The starting design is a 76-residue minibinder that lays two helices against the response regulator protein VraR from Microcystis. Every structure and every effect on binding described here is computed, with nothing measured in the lab.

Target sequence: MMTSETYRERKMIITKPREPIKVLIADDHELTCLGLKILISQQQDCQVVGIAVNGQQAIDLAKSCQPDVIILDIQMPVLDGHSAAIQIKQFDPYIRIIAYSSLPKLPMEKNNQSIAFDLYCSKDISSQALIKAIDDLGKLAQSDKDQFRRVG

Starting binder sequence: NEEEEEIEELEEELEEAKRDFGKLLKLFIYHFKKYLKEKDKEKKKKMKRQLIKYGEILISSLIDIFEMEEELERRQ

The predicted pose of the binder on its target:
């Protein structure tokens, strides 16, 4: 009979590679979008699946591309990021949304907003910290999708 | 065949990376010029931090481009 350590090693070897984390970028500033696209594309375990320049496009792309993580600027024209996040969570609550803002002050106390955003990141955050946040939230999103599919 | 498809995918990835690098470089230069003209010390300090961040991304992007070029050469 195999030992528990040997069993775990075999189980890890049989486990399929994790799917790339699908990331949607939503920001109306071209420098931000392009910088994030390049940064995220450099990560082997991440894939940029779309770029939205306003809240409505973010909603539309979230539906069609089914991302794991959205990096969402909260101050966008047309439909702001907060409104977009609420609508996205309504049709898919398992999509993880990072509020990505230049503002240090959070309207966090506002309402039920904690439900719309999973994490708040300042645009001054280091690239390493942002990539870690994307990886952490993306793994949670993928885990939720696997559990949801199995139970129906 | 599968090897031809992989080479074509890498070539497409390389071309996209080159285009993105070129676009980011143009934006970086534009914003650097604005930084040089900015008189507000607090605003200038914030611009400096962003320029450093995007400068680092430009360098890492260039490294990735050269690595993709070397991989394509290796497969030929």
């Amino acid at each position: 009979m195999m030992t528990s350590e040997t069993y775990r090693e075999r189980k890890m070897i049989i486990t399929k590679p994790r799917e790339p984390i699908k990331v949607l970028i939503a920001d109306d500033h071209e420098l931000t979008c392009l910088g994030l696209k390049i940064l995220i594309s450099q990560q082997q375990d991440c894939q940029v699946v779309g770029i939205a320049v306003n809240g409505q496009q973010a909603i539309d792309l979230a539906k069609s591309c089914q991302p794991d993580v959205i990096i969402l600027d909260i101050q966008m024209p047309v439909l702001d990021g907060h409104s977009a996040a609420i609508q996205i969570k309504q049709f898919d609550p398992y999509i993880r949304i990072i509020a990505y803002s230049s503002l240090p002050k959070l309207p966090m106390e506002k309402n039920n907003q904690s439900i719309a955003f999973d994490l708040y990141c300042s645009k001054d955050i280091s690239s390493q910290a942002l990539i870690k946040a994307i990886d952490d939230l993306g793994k949670l999103a993928q885990s939720d999708k696997d559990q949801f599919r199995r139970v129906g | 065949n599968e090897e031809e498809e992989e080479i074509e995918e890498l070539e497409e990835e390389l071309e996209e990376a080159k285009r993105d690098f070129g676009k980011l470089l143009k934006l970086f230069i534009y914003h650097f010029k604005k930084y040089l003209k900015e008189k507000d010390k607090e605003k200038k300090k914030k611009m400096k931090r962003q320029l450093i961040k995007y400068g680092e991304i430009l360098i890492s992007s260039l490294i990735d481009i050269f690595e993709m070029e070397e991989e394509l050469e290796r497969r030929q």

On the binder's first helix, E16 and D20 form salt bridges with target K37, and D20 also rests against target L34 and I38. Further along, binder L24 sits on L34 and I38, L27 on E30 and L31, and H31 on L31.

On the second helix, binder R49 forms a salt bridge with target D124, Q50 hydrogen bonds to the same aspartate, and K53 hydrogen bonds to target Y100 and the backbone of K123 and I125. Binder Y54 covers target L31 and G35, I57 covers G35 and I38, and S60 hydrogen bonds to target Q42.

The first variant changes D to E at position 20 and L to W at position 27, and its predicted affinity is far lower than that of the starting design. The original residues supply a salt bridge to target K37 and packing against E30 and L31. The variant cannot be placed reliably on the target, so its contacts are unknown. Glutamate keeps the charge but reaches further, while tryptophan is much bulkier than leucine, and either could spoil the fit.

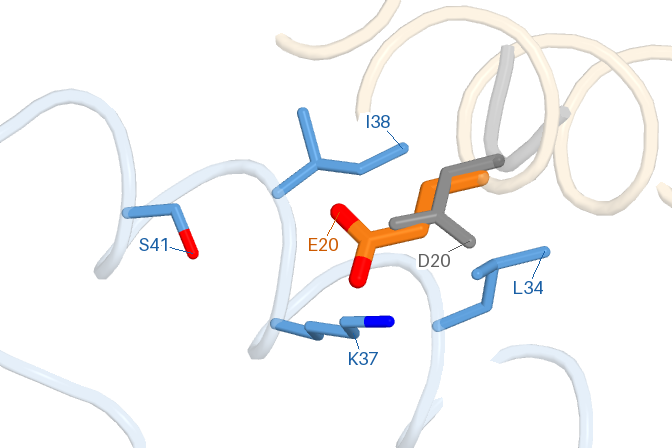
D to E at position 20, with the variant laid onto the earlier pose, showing the old side chain in gray, the new one in orange and target L34, K37, I38 and S41 in blue. Each close-up shows one of several predicted models, with close polar atoms joined by dashes; only those that persist from model to model count as bonds in the text.

Going back to the starting design and changing E to D at position 16 leaves predicted affinity about the same. The shorter acid no longer holds the salt bridge to target K37, and binder K53 loses its hydrogen bond to the backbone of I125. The bridge from position 16 seems dispensable, perhaps because D20 still pairs with that lysine. The mutation is not kept.

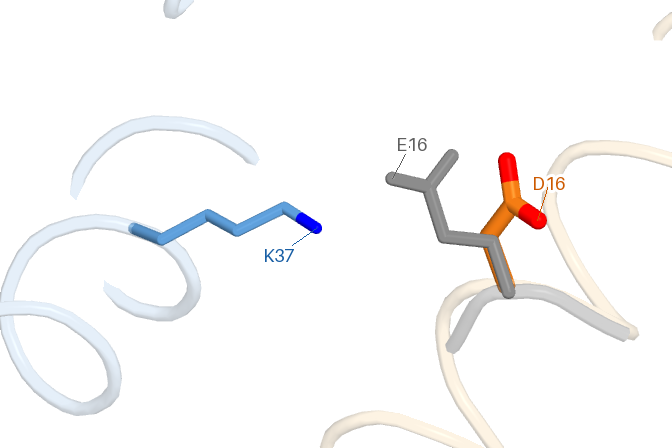
E to D at position 16, shown with target K37.

A variant with R to Y at position 49 and I to F at position 57 is far inferior to the starting design by the score. No dependable binding arrangement emerges. Tyrosine cannot reproduce the salt bridge that R49 makes with target D124, and a phenyl ring may be too large where I57 lies against G35 and I38. Both explanations are plausible, and this pair does not separate them.

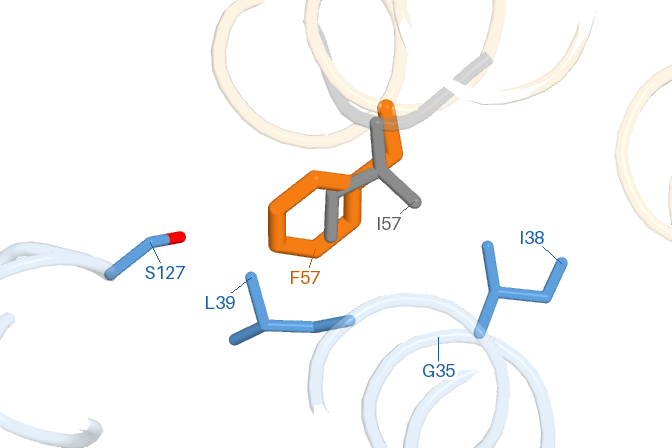
I to F at position 57, with the variant laid onto the earlier pose beside target G35, I38, L39 and S127.

Combining D to W at position 20 with S to R at position 60 is predicted to weaken binding greatly. In the starting design these small residues make polar contacts, D20 with target K37 and S60 with Q42. Both replacements are much larger, and tryptophan also removes the negative charge. Crowding is a reasonable guess, but the modelled placement is too uncertain to show it.

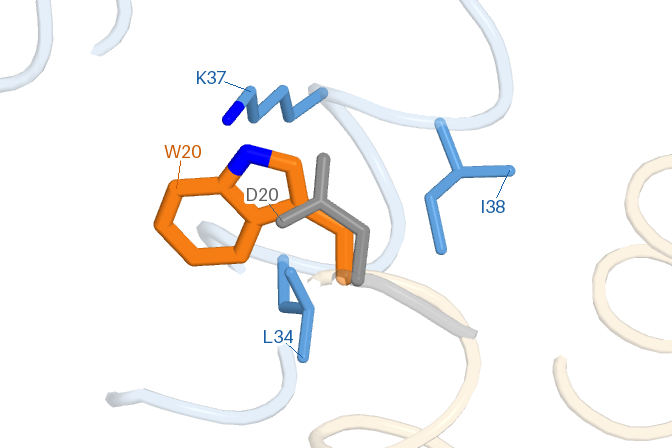
D to W at position 20, with the variant laid onto the earlier pose beside target L34, K37 and I38.

With D to Y at position 20 as the only mutation, predicted affinity is lower than for the starting design. Tyrosine still lies against target L34, K37 and I38, and binder K23 even gains contact with L34, but the salt bridge is gone. This suggests that the packing of an aromatic ring does not make up for losing the charge next to K37.

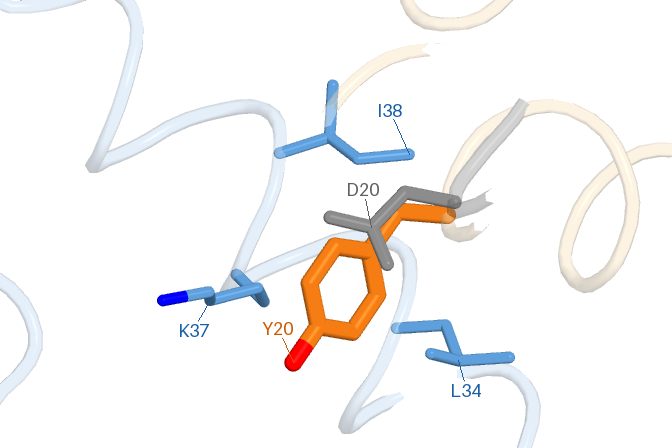
D to Y at position 20, with the old binder laid onto the new pose and target L34, K37 and I38 drawn.

Changing E to A at position 12 together with D to H at position 64 is predicted to strengthen binding. Position 12, on the first helix, has no lasting contact with the target before or after. On the second helix, D64 only grazes target Q42, whereas the histidine ring settles against it. That contact is a likely contributor, although alanine also favors helix formation and both mutations remove negative charge, so neither can take the credit alone. Both are carried forward, and this becomes the best design so far.

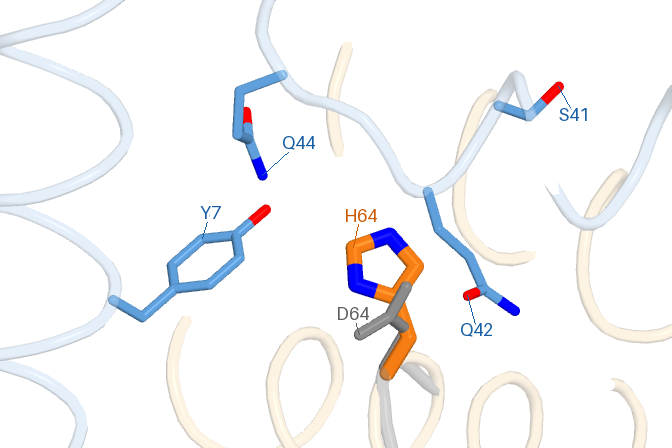
D to H at position 64, with the old binder laid onto the new pose near target Y7, S41, Q42 and Q44.

On that background, I to D at position 29 is inferior by the score. Neither residue at this first-helix position makes a stable contact with the target, so the interface does not explain the result. Replacing a hydrophobic side chain with a charged one that is poor at forming helices may disturb the binder's own fold.

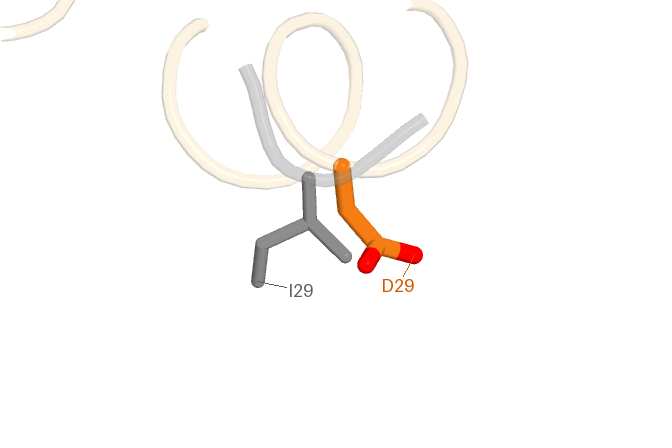
I to D at position 29, with no target residue close enough to be drawn.

Next comes D to L at position 20, which gives lower predicted affinity than the best design so far. Leucine resembles aspartate in shape and keeps the packing against target L34, K37 and I38, but it cannot form the salt bridge. Binder R19 also ends up close to K37, putting two positive charges together, while binder I63 picks up a contact with target M1. As with tyrosine, the likely lesson is that packing alone is not enough here.

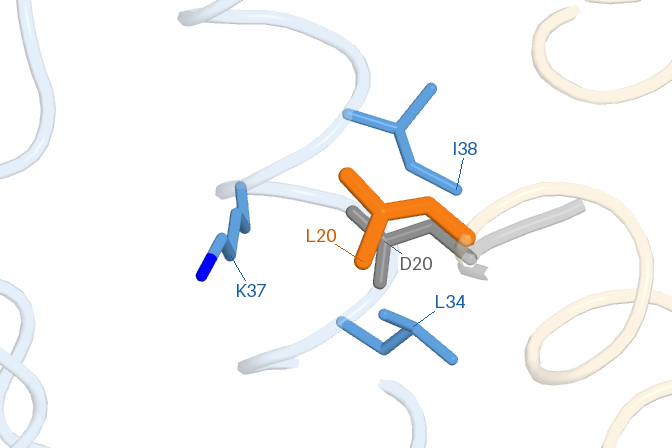
D to L at position 20, shown with target L34, K37 and I38.

Mutating K to D at position 23 is predicted to leave binding essentially unchanged. Both side chains only brush target L34 from the first helix. Even a charge reversal has little effect, which fits a position at the rim of the interface, and K23 stays.

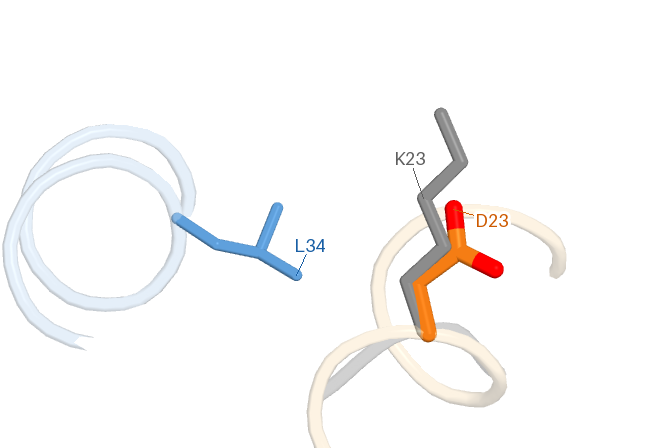
K to D at position 23, shown with target L34.

The variant with E to D at position 70 and E to S at position 71 is about level with the best design so far by the score. These positions lie near the end of the second helix and have no persistent target contact in either version. That probably explains why shortening one acid and removing the other matters so little. Neither mutation is kept.

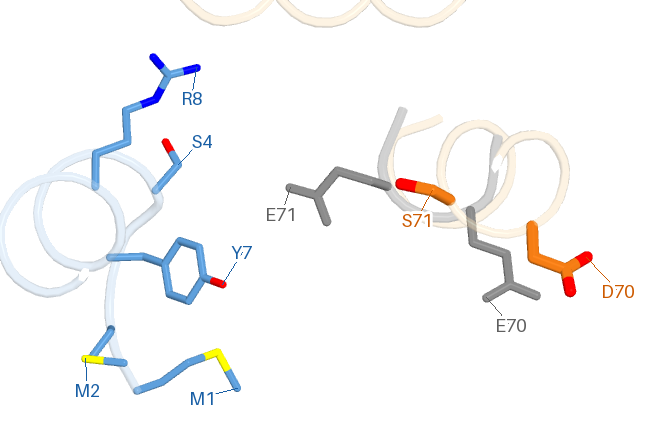
E to D at position 70 and E to S at position 71, shown with target M1, M2, S4, Y7 and R8.

For R to K at position 74, predicted affinity hardly moves. The swap preserves a positive charge at the far end of the second helix, where neither side chain engages the target consistently. The design keeps R74.

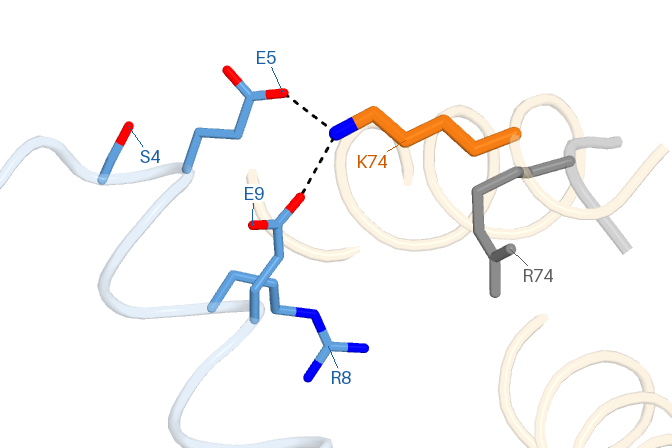
R to K at position 74, shown with target S4, E5, R8 and E9.

Changing E to D at position 67 makes no clear difference to predicted affinity. This second-helix residue has no regular partner on the target as either acid, so there appears to be little to lose by shortening it. The best design so far stays as it is.

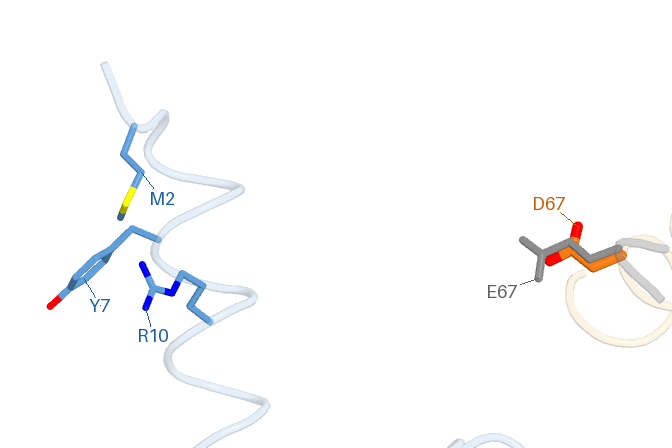
E to D at position 67, shown with target M2, Y7 and R10.

Pairing L to K at position 27 with S to R at position 61 is predicted to weaken binding sharply. Beforehand, L27 rests on target E30 and L31, while S61 just skims I38 and Q42. Afterwards there is no trustworthy pose to inspect. Lysine might look like a partner for E30, but it also brings a charge to a partly hydrophobic contact, and arginine may need more room than position 61 offers. Either or both could be responsible.

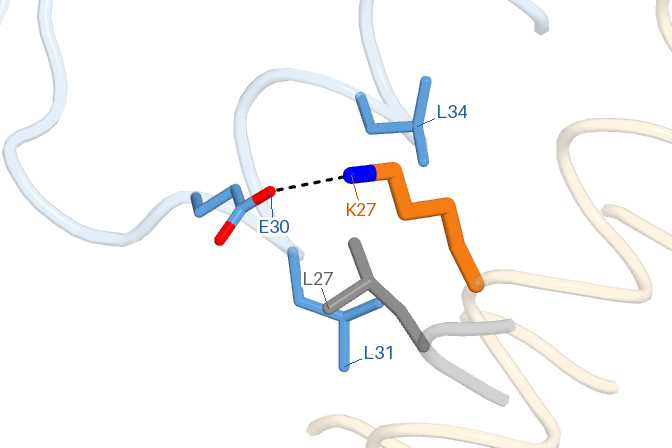
L to K at position 27, shown with target E30, L31 and L34.

With Y to F at position 54 and S to K at position 60, predicted affinity is far lower than for the best design so far. Phenylalanine keeps the contacts with target L31 and G35 and adds T32. Lysine loses the serine's hydrogen bond to Q42 and scarcely meets that residue, and binder D20 stops packing against K37. The contacts cast more suspicion on position 60, though neither mutation is tested alone.

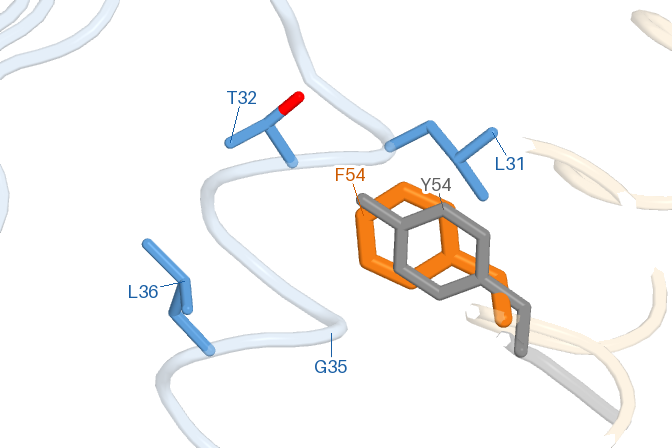
Y to F at position 54, shown with target L31, T32, G35 and L36.

The single mutation Y to H at position 54 is superior by the score. Histidine gives up the tyrosine's contact with target G35, but it stays against L31 and adds a hydrogen bond to that residue's backbone. The smaller ring probably places a nitrogen where it can reach the main chain while still covering the leucine. H54 joins A12 and H64 in the best design so far.

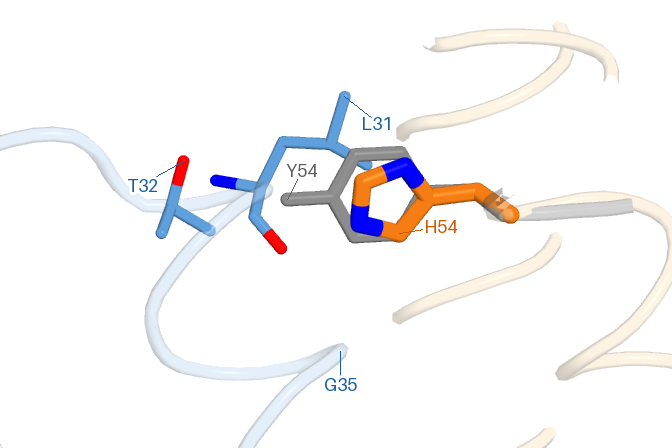
Y to H at position 54, with the old binder laid onto the new pose beside target L31, T32 and G35.

From there, I to V at position 57 is predicted to weaken binding. Isoleucine spans target G35 and I38, while valine, one carbon smaller, reaches only I38. Glycine has no side chain, so the binder presumably has to supply the bulk that fills the space above it. A new hydrogen bond from binder R74 to target S4 does not make up the difference, and I57 stays.

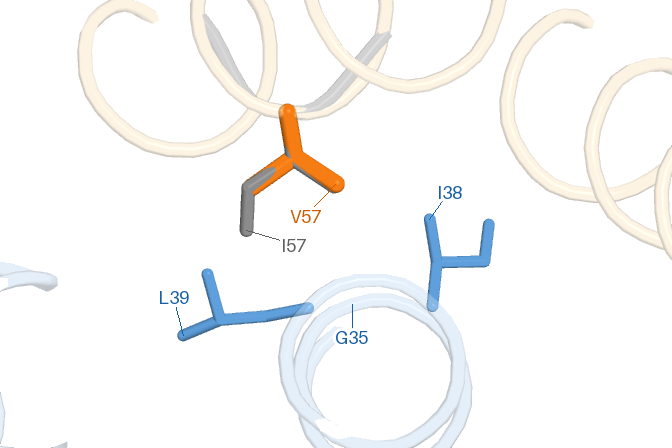
I to V at position 57, with the old binder laid onto the new pose beside target G35, I38 and L39.

The best design overall carries E to A at position 12, Y to H at position 54 and D to H at position 64. Its predicted affinity is far higher than that of the starting design, and its interface is modelled with confidence.

Final binder sequence: NEEEEEIEELEAELEEAKRDFGKLLKLFIYHFKKYLKEKDKEKKKKMKRQLIKHGEILISSLIHIFEMEEELERRQ

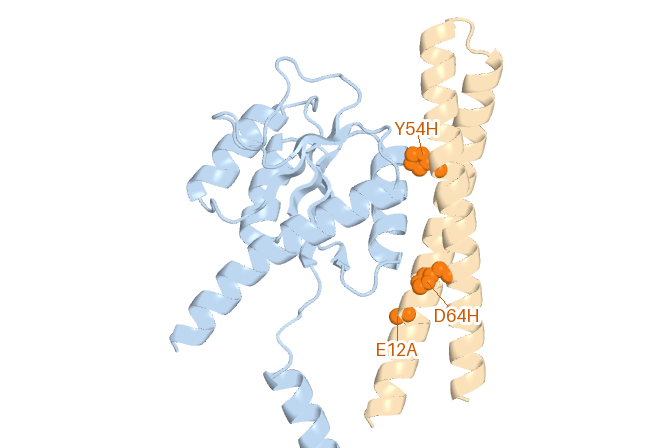
The whole final complex, with the target in pale blue, the binder in pale orange and the side chains that differ from the start as orange spheres.

For this target, the predictions favor a binder that covers the hydrophobic stripe of L31, L34, G35 and I38 with medium-sized side chains: leucines at binder positions 24 and 27, histidine at 31 and isoleucine at 57. At position 54 they prefer histidine, which combines packing with a backbone hydrogen bond. Around that stripe, the favored design has aspartate at 20 to pair with target K37, R49 and Q50 to engage D124, and K53 to reach Y100 and the nearby loop backbone. Target Q42 is met by a small hydrogen-bonding serine at 60 and by histidine at 64, whose benefit is seen only alongside alanine at 12.

The predictions argue against trading the charge at position 20 for hydrophobic packing, shortening I57, or putting aspartate at 29 even though it makes no lasting target contact. Paired mutations that bring larger side chains to positions 20, 27, 57, 60 or 61 all fare very poorly, although the individual causes remain unresolved. The mutations tried at 16, 23, 67, 70, 71 and 74 are tolerated but offer no predicted gain.